Interviewer: The target is a glycosyltransferase from Paracoccaceae.

Target sequence: MSAPISVIIPTLDEADRLGPCLRALYDGLAAGLVRELIIADGGSDDGIEALADELGARLVHSPRGRGHQLAAGAAVARGSWLLVLHPASVPGPGWIEAVGSHIRSRPGKAGWFRLRFDTPGLMPALVAGWANWRSRVFGLPMGDQGLLVPRGLYERAGGYPEAARFEDVSLARALSGQLVAIDAEVTAAAQPHLDQGWWTRGARNWAGLLRHGLGARAARRPGSGLARDGRNG

Starting minibinder: MSDETREDLEALAAEVDEALEELEERGAGNDDPSFRKLYRLLKRVASLSKNEEAKRRLLELIERFERYEEEDE

Computed backbone of the complex, before any changes:
Amino acid sequence: MSAPISVIIPTLDEADRLGPCLRALYDGLAAGLVRELIIADGGSDDGIEALADELGARLVHSPRGRGHQLAAGAAVARGSWLLVLHPASVPGPGWIEAVGSHIRSRPGKAGWFRLRFDTPGLMPALVAGWANWRSRVFGLPMGDQGLLVPRGLYERAGGYPEAARFEDVSLARALSGQLVAIDAEVTAAAQPHLDQGWWTRGARNWAGLLRHGLGARAARRPGSGLARDGRNG
Amino acid sequence: MSDETREDLEALAAEVDEALEELEERGAGNDDPSFRKLYRLLKRVASLSKNEEAKRRLLELIERFERYEEEDE
């Protein structure tokens, strides 16, 4: 059987952060679960091309912006499943079995991973626990939690919007009712997020979309507004 | 979940998000008043949660919060 998963990693000057994630993903390649690594780069100047070549990863260039980068990566993916991971997000122990089980038992469902941070402490636990609660109750996983999605479902949902922001929320809302938890964790780096207000920025974006209702309508028909005009971001 | 319950949970969740934002912006320690606000909000969210798995995990998070307060003494 051919390996089902194309892994998509959006990068922007993050080549030096990929090591731990790539080590975990190598196990997935070796297990026959992952077929390819796609680095969706937004214009890095940090040696990402040489790194991609060394890894045998497929490098795809796009305009800067996670929506643009992820859409470009998904467009060239050859797997029947997409696994989206941020550079600093590391699949935890048991992820290969958990993902394999999900693909076998829930072939029509997307999956989110439980968020955990690499730093102990109350604040990282609160942020991660709250993000996981939001994912379970509202089906709105944050981008650094990881997303596994059948390619057919991704396409029917309209895919990632080609926009600089809100790509994770938009896709999650378009997948409403088709998201379930995968019994595995993803460990994210806490320090950059806490120092830079990662939760703060994510929370404002999520709350803003809920208050206005616009994201819900756009997510249900993500291509209708974008397909009409070629506005650059 | 009913529309009214979902709207109540969404409003409380927004308050939790704001409380987390305040803590991050100040670099707050565990004695910050915003921790006490967050704790009360999380308990309120748990009381309204109808998803049993989500409620259980949230109560576990709250319990960790309580142990952290005890150890700080």

Designer: All structures and binding effects here are predicted by computation, not measured in a laboratory.

Interviewer: What's the predicted outcome of A to G at position 13 of the binder?

Designer: A large reduction. A13, in the first helix, rests against the target's W130 and F138, while glycine only grazes W130. Binder R6 and L9 pick up F138, and N30 reaches target L122, without making up the difference. Losing the methyl group probably leaves a gap, and glycine also tends to destabilise helices. The starting sequence remains the working design.

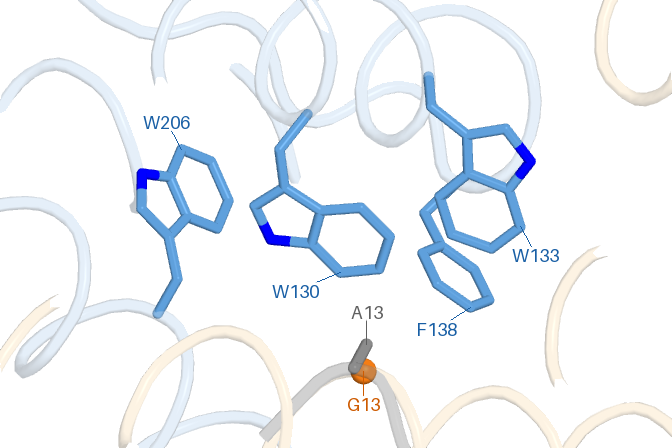
A to G at position 13 near target W130, W133, F138 and W206, with the old side chain gray, the new one orange and target residues blue. These views use one predicted model apiece and draw its polar contacts as dashes; the text goes by what most predictions agree on, which may be fewer bonds.

Interviewer: Do L to E at position 23, N to R at 51 and L to Q at 61 favour binding or disfavour it?

Designer: They strongly disfavour it in the prediction, so they are dropped. Binder L23 touches target M123, L61 lies against A125, L126 and G129, and the loop residue N51 is just within reach of R136. The variant cannot be placed reliably, so its contacts are unknown. Making two greasy contacts polar could hurt, as could putting one arginine near another.

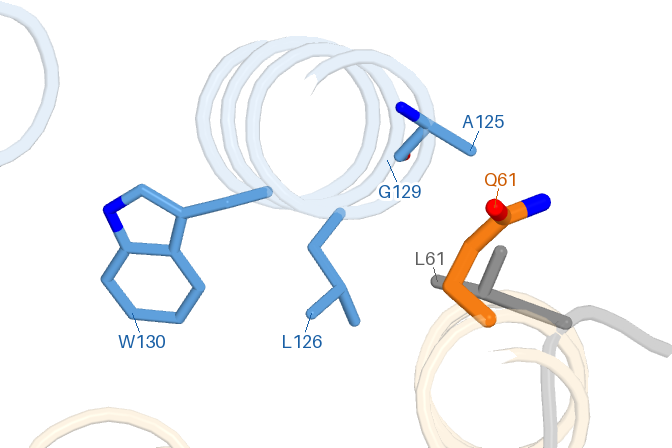
L to Q at position 61, with target A125, L126, G129 and W130.

Interviewer: Would E to A at position 21, F to L at 35 and R to L at 64 be expected to raise or lower binding?

Designer: Raise it, most likely. Position 21 gives up a salt bridge with target R204 but still meets T200. In the second helix, L35 only brushes the target's L122 and L126, which F35 leans on. In the third, position 64 stays marginal, near target A125. These mostly thinner contacts don't explain the gain, and no single change can claim it. All three enter the working design.

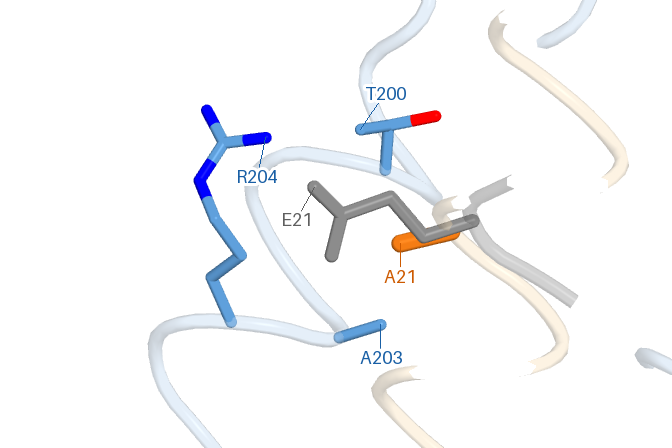
E to A at position 21, with target T200, A203 and R204.

Interviewer: Is the variant with A to G at position 14 and L to E at 61 a predicted gain, a loss or neutral?

Designer: A large loss, and it is set aside. Binder A14 sits against target A207 and R211, whereas glycine hardly reaches L210 and R211. E61 loses target L126 and only skims G129. The binder shifts, and its E24 lets go of target T200. A charge on a nonpolar patch is a plausible cause, though the glycine may contribute.

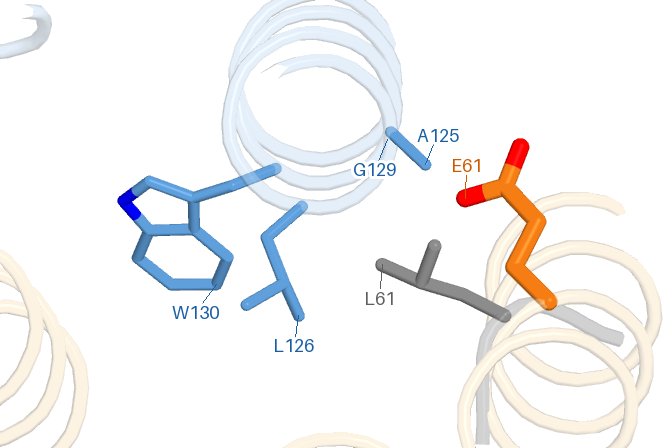
L to E at position 61, with target A125, L126, G129 and W130.

Interviewer: With A to S at position 21 and S to V at 49, does the modelled binder hold on more tightly?

Designer: Seemingly not; its grip stays similar. S21 turns a simple contact with target T200 into a hydrogen bond to its backbone, and also touches R204. V49, in a loop, settles against target W133, which serine scarcely reaches. The added contacts bring no clear benefit, so the working design stands.

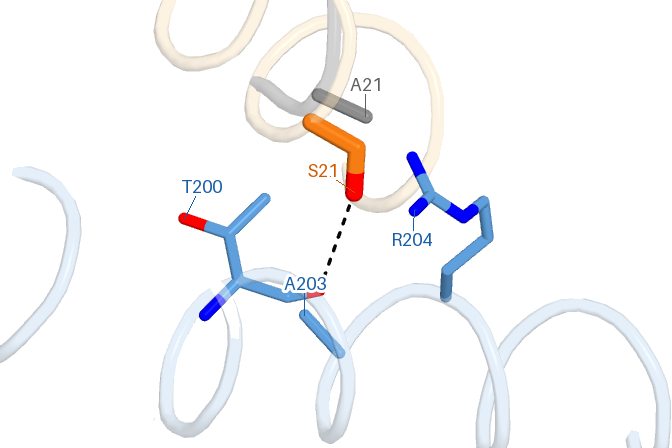
A to S at position 21, with target T200, A203 and R204.

Interviewer: What's the computed outcome of E to W at position 18 with L to T at 61?

Designer: A reduction, so neither is kept. Binder E18 forms a salt bridge with target R211, and tryptophan trades it for a glancing contact with A203. T61 retains target L126 but loses G129. Threonine is shorter than leucine and less suited to a helix, which may matter, but the two changes can't be separated here.

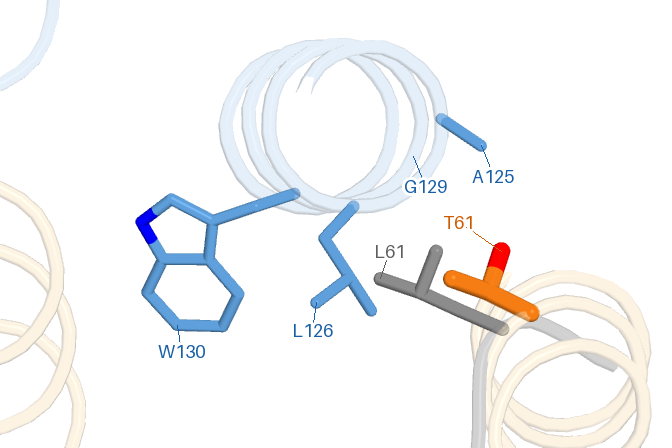
L to T at position 61, with target A125, L126, G129 and W130.

Interviewer: Does the prediction favour V to S at position 16 with R to Q at 57?

Designer: It disfavours the pair, and we leave it behind. Binder R57 sits near the like charges of target R114 and R136, and glutamine replaces that with a hydrogen bond to R136, which looks helpful. S16 still touches target W130, as valine does. The contacts alone don't explain the drop, though a small polar side chain may be a poorer partner for that ring.

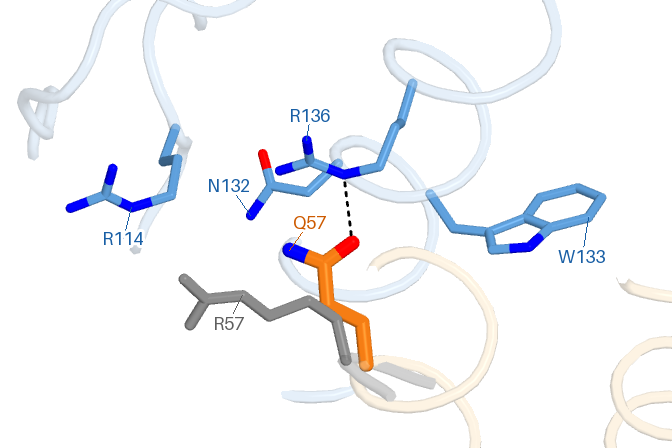
R to Q at position 57, with target R114, N132, W133 and R136.

Interviewer: On the present working design, should A to G at position 13 alone raise or lower binding?

Designer: Lower it, most likely, though less severely than in the starting sequence. Again the contact with target F138 goes and the one with W130 becomes faint. In this arrangement, the methyl group appears to fill useful space between the rings. Alanine stays.

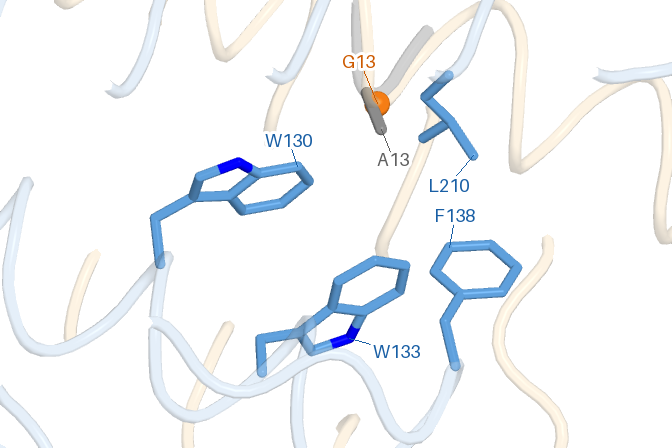
A to G at position 13, with target W130, W133, F138 and L210.

Interviewer: How would you label R to L at position 6, A to M at 21 and E to D at 53: gain, loss or neutral?

Designer: Neutral, by prediction. M21 adds target R204 to its contact with T200. Meanwhile L6 largely withdraws from target F138, and the shorter D53 from R136. These effects may cancel, or each may be small. The working design is unchanged.

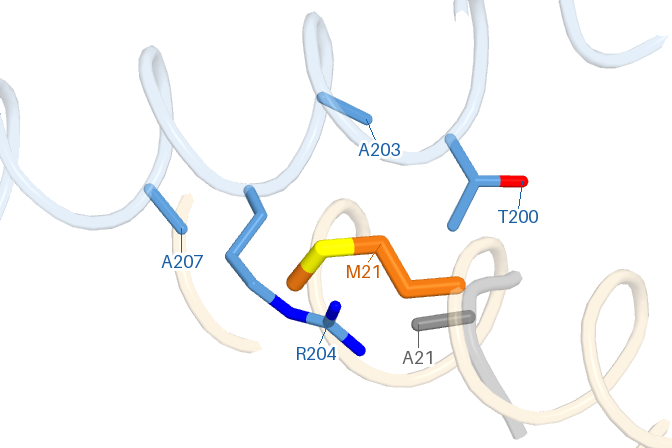
A to M at position 21, with target T200, A203, R204 and A207.

Interviewer: Does E to Q at position 53 give a tighter predicted hold?

Designer: Seemingly not; the hold is about the same. Both side chains lie against target R136 from the third helix, and glutamine adds a hydrogen bond to it. The negative charge therefore seems dispensable, and the new bond may merely replace one with water. The change isn't adopted.

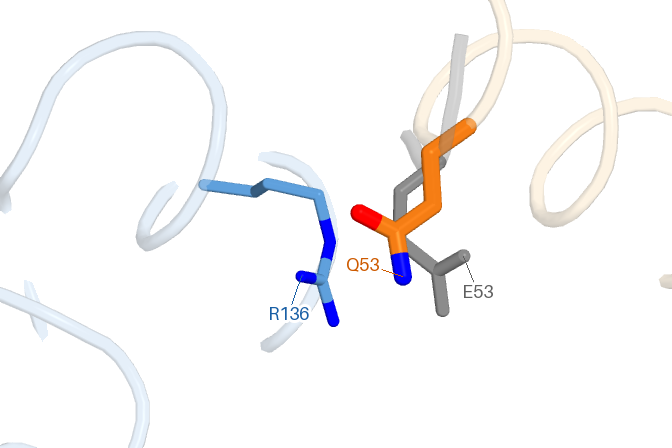
E to Q at position 53, with target R136.

Interviewer: What does the prediction give for E to A at position 18?

Designer: No meaningful shift, so E18 remains. Its salt bridge with target R211 disappears, and alanine only brushes A207 and R211. That bridge apparently contributes little here. This hints that the earlier loss with binder W18 and T61 stems from the threonine or from tryptophan's bulk, more than from the missing charge.

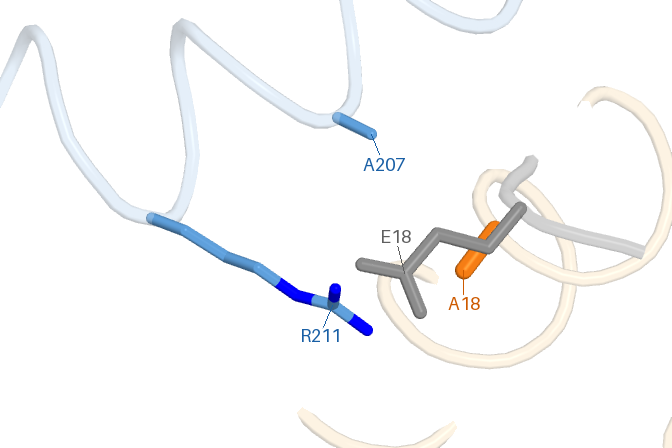
E to A at position 18, with target A207 and R211.

Interviewer: Does E to M at position 24 favour binding or disfavour it?

Designer: It is predicted to favour it. E24, late in the first helix, touches target G197, W199 and T200, and hydrogen bonds with T200. Methionine gives up that bonding and nestles against the target's M123 and W199. A flexible, nonpolar side chain probably suits those neighbours better than a carboxylate, which is costly to strip of water. M24 joins the working design.

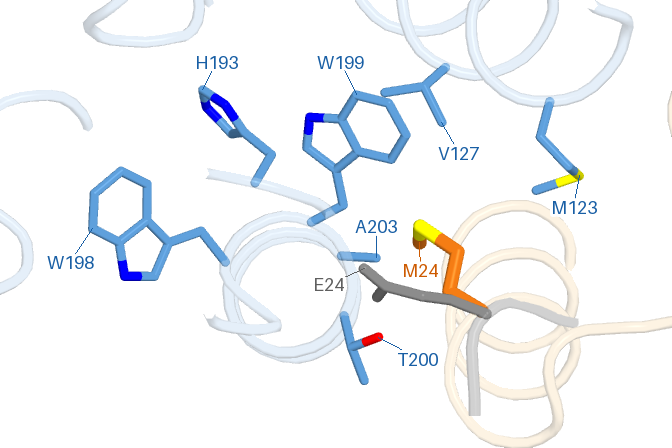
E to M at position 24, with target M123, V127, H193, W198, W199, T200 and A203.

Interviewer: Would you expect A to G at position 13 with N to D at 51 to raise or lower binding?

Designer: Neither; it would likely be unchanged. G13 loses target F138 and only skims W130 and L210. D51 turns a faint contact with target R136 into a salt bridge, while binder R57 is no longer close to that arginine. Better charge pairing may offset the glycine, although the new M24 background could also matter. Neither change carries forward.

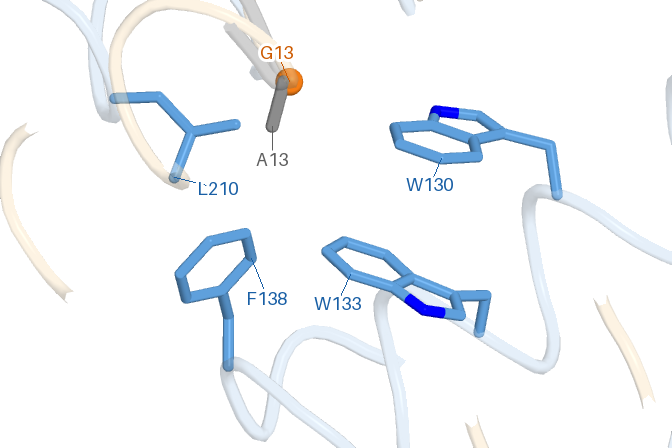
A to G at position 13, with target W130, W133, F138 and L210.

Interviewer: Gain, loss or neutral for E to Q at position 10 with E to V at 53?

Designer: Neutral, as computed. Q10 keeps target F138, exchanges L214 for L210, and hydrogen bonds to the L210 backbone, while binder A13 loses F138. V53 lies against target R136 much as glutamate does, again suggesting that position 53 is tolerant. We keep the working design.

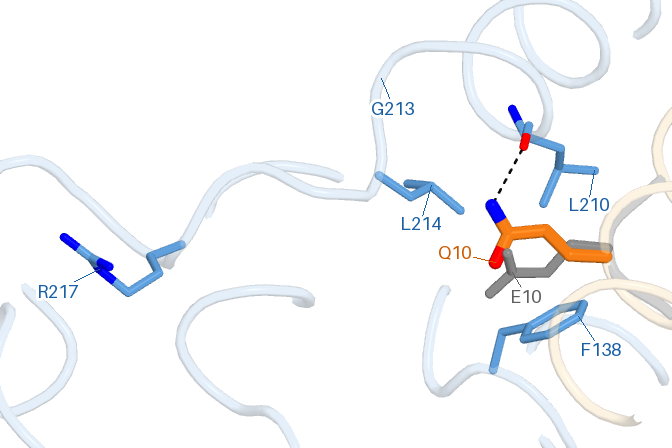
E to Q at position 10, with target F138, L210, G213, L214 and R217.

Interviewer: With A to G at position 13 and A to D at 54, does the binder grip more tightly in the model?

Designer: Seemingly yes, and this becomes the working design. Position 54 moves from target R136 to W133 and V137, with a backbone hydrogen bond to W133. G13 has only light contact with target W130, F138 and L214. The whole binder shifts: its E10 forms a salt bridge with target R221, its A14 moves from A207 and R211 to L214, and its D17 meets L210. Glycine alone hurts in earlier backgrounds, so it may suit this new seating specifically. D54 never appears alone, so the credit belongs to the pair.

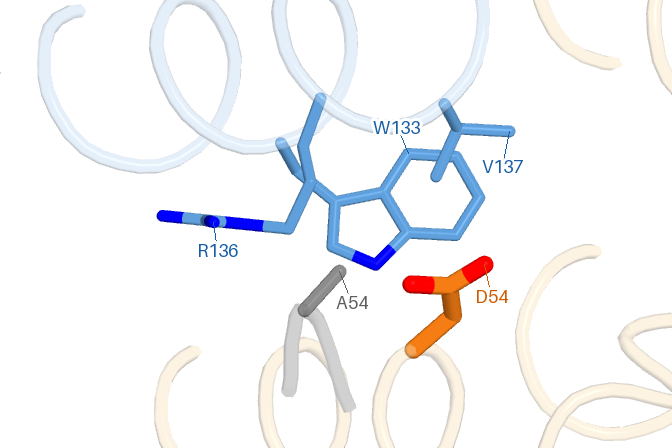
A to D at position 54, with target W133, R136 and V137.

Interviewer: What's the expected outcome of E to K at position 25, N to D at 30 and L to M at 61?

Designer: A reduction, and they are discarded. Binder E25 touches target A207 and pairs with R211, while lysine only grazes Q196. D30 loses the loop's contact with target L122. M61 keeps target L126 and G129 and adds W130. The binder moves, and its E10 loses salt bridges with target R217 and R221. Reversing a charge beside an arginine is a reasonable suspect, though it isn't isolated.

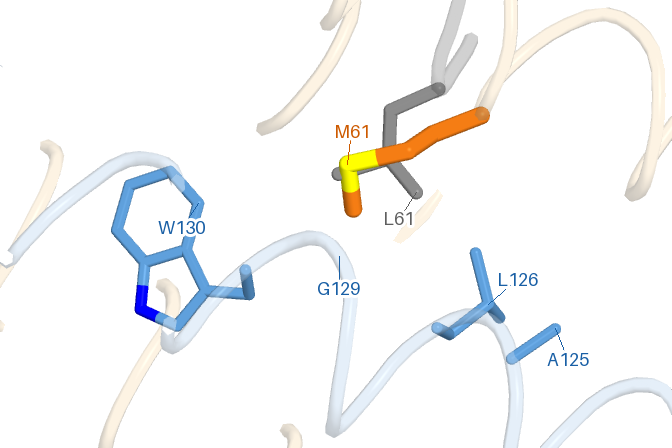
L to M at position 61, with target A125, L126, G129 and W130.

Interviewer: Is binding favoured by E to M at position 10, M to Q at 24 and F to V at 65?

Designer: It is predicted to be disfavoured, so these go no further. M10 keeps target F138 but cannot pair with R217 or R221. In the working design, M24 sits among target V127, W199, A203 and W206, whereas Q24 only skirts M123, W199 and T200. V65 holds target L126 but loses L122, and the binder shifts. Any of these could contribute, and the result fits a nonpolar preference at 24.

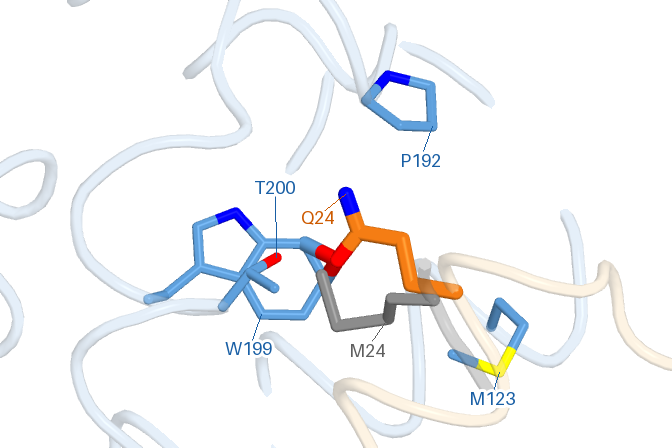
M to Q at position 24, with the old binder laid onto the new pose and target M123, P192, W199 and T200.

Interviewer: Should E to V at position 10 with N to L at 30 raise or lower binding?

Designer: Lower it, most likely, so the working design stands. L30 touches target L122 just as asparagine does. V10 meets target F138 and L210 but forfeits the salt bridges with R217 and R221. The binder shifts again, its A14 leaving target L214 and its D17 leaving L210. E10 may help hold this seating, even though glutamine is tolerated before those bridges form.

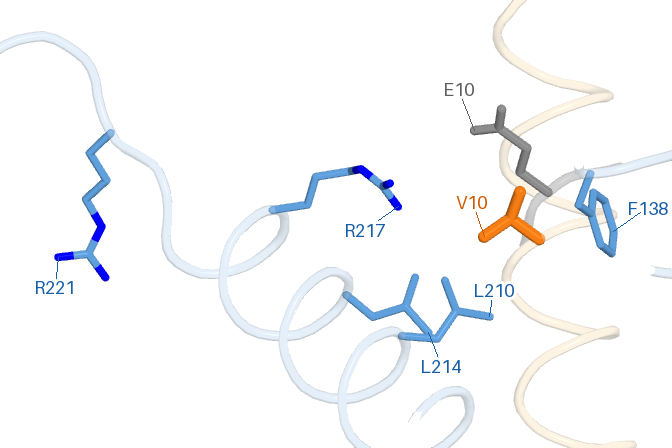
E to V at position 10, with target F138, L210, L214, R217 and R221.

Interviewer: Which design comes out best overall?

Designer: The one with G13, A21, M24, L35, D54 and L64. It is predicted to bind far better than the start, with a confidently modelled interface.

Final sequence: MSDETREDLEALGAEVDEALAELMERGAGNDDPSLRKLYRLLKRVASLSKNEEDKRRLLELIELFERYEEEDE

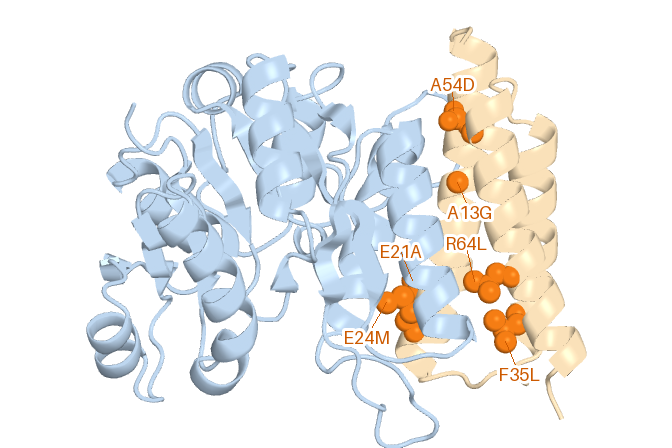
The whole final complex, with the target pale blue, the binder pale orange and side chains that differ from the start as orange spheres.

Interviewer: What does this target want from a binder?

Designer: The predictions favour nonpolar cover for its helical face. Binder V16, L20, L42, V45 and L58 cover target W130 and W133, while L61, F65 and Y68 cover the patch around L122 and L126. Methionine at 24, beside target W199, is the one improvement traced to a single change.

Around that core, they favour acidic side chains facing the target's arginines: binder E10 with R217 and R221, D17 with R134, and E25 with R211. Some of that evidence comes only from contacts or combined changes, and not every bridge matters, since E18 can go without cost in an earlier pose. Positions 21 and 53 accept varied side chains.

They argue against polar replacements at 16, 24 and 61, lysine at 25, and removing the acid at 10 in the final pose, although most of these come bundled with other changes. Position 13 depends on context: alanine is favoured over glycine alone, and glycine features in a gain only alongside D54, when the binder reseats.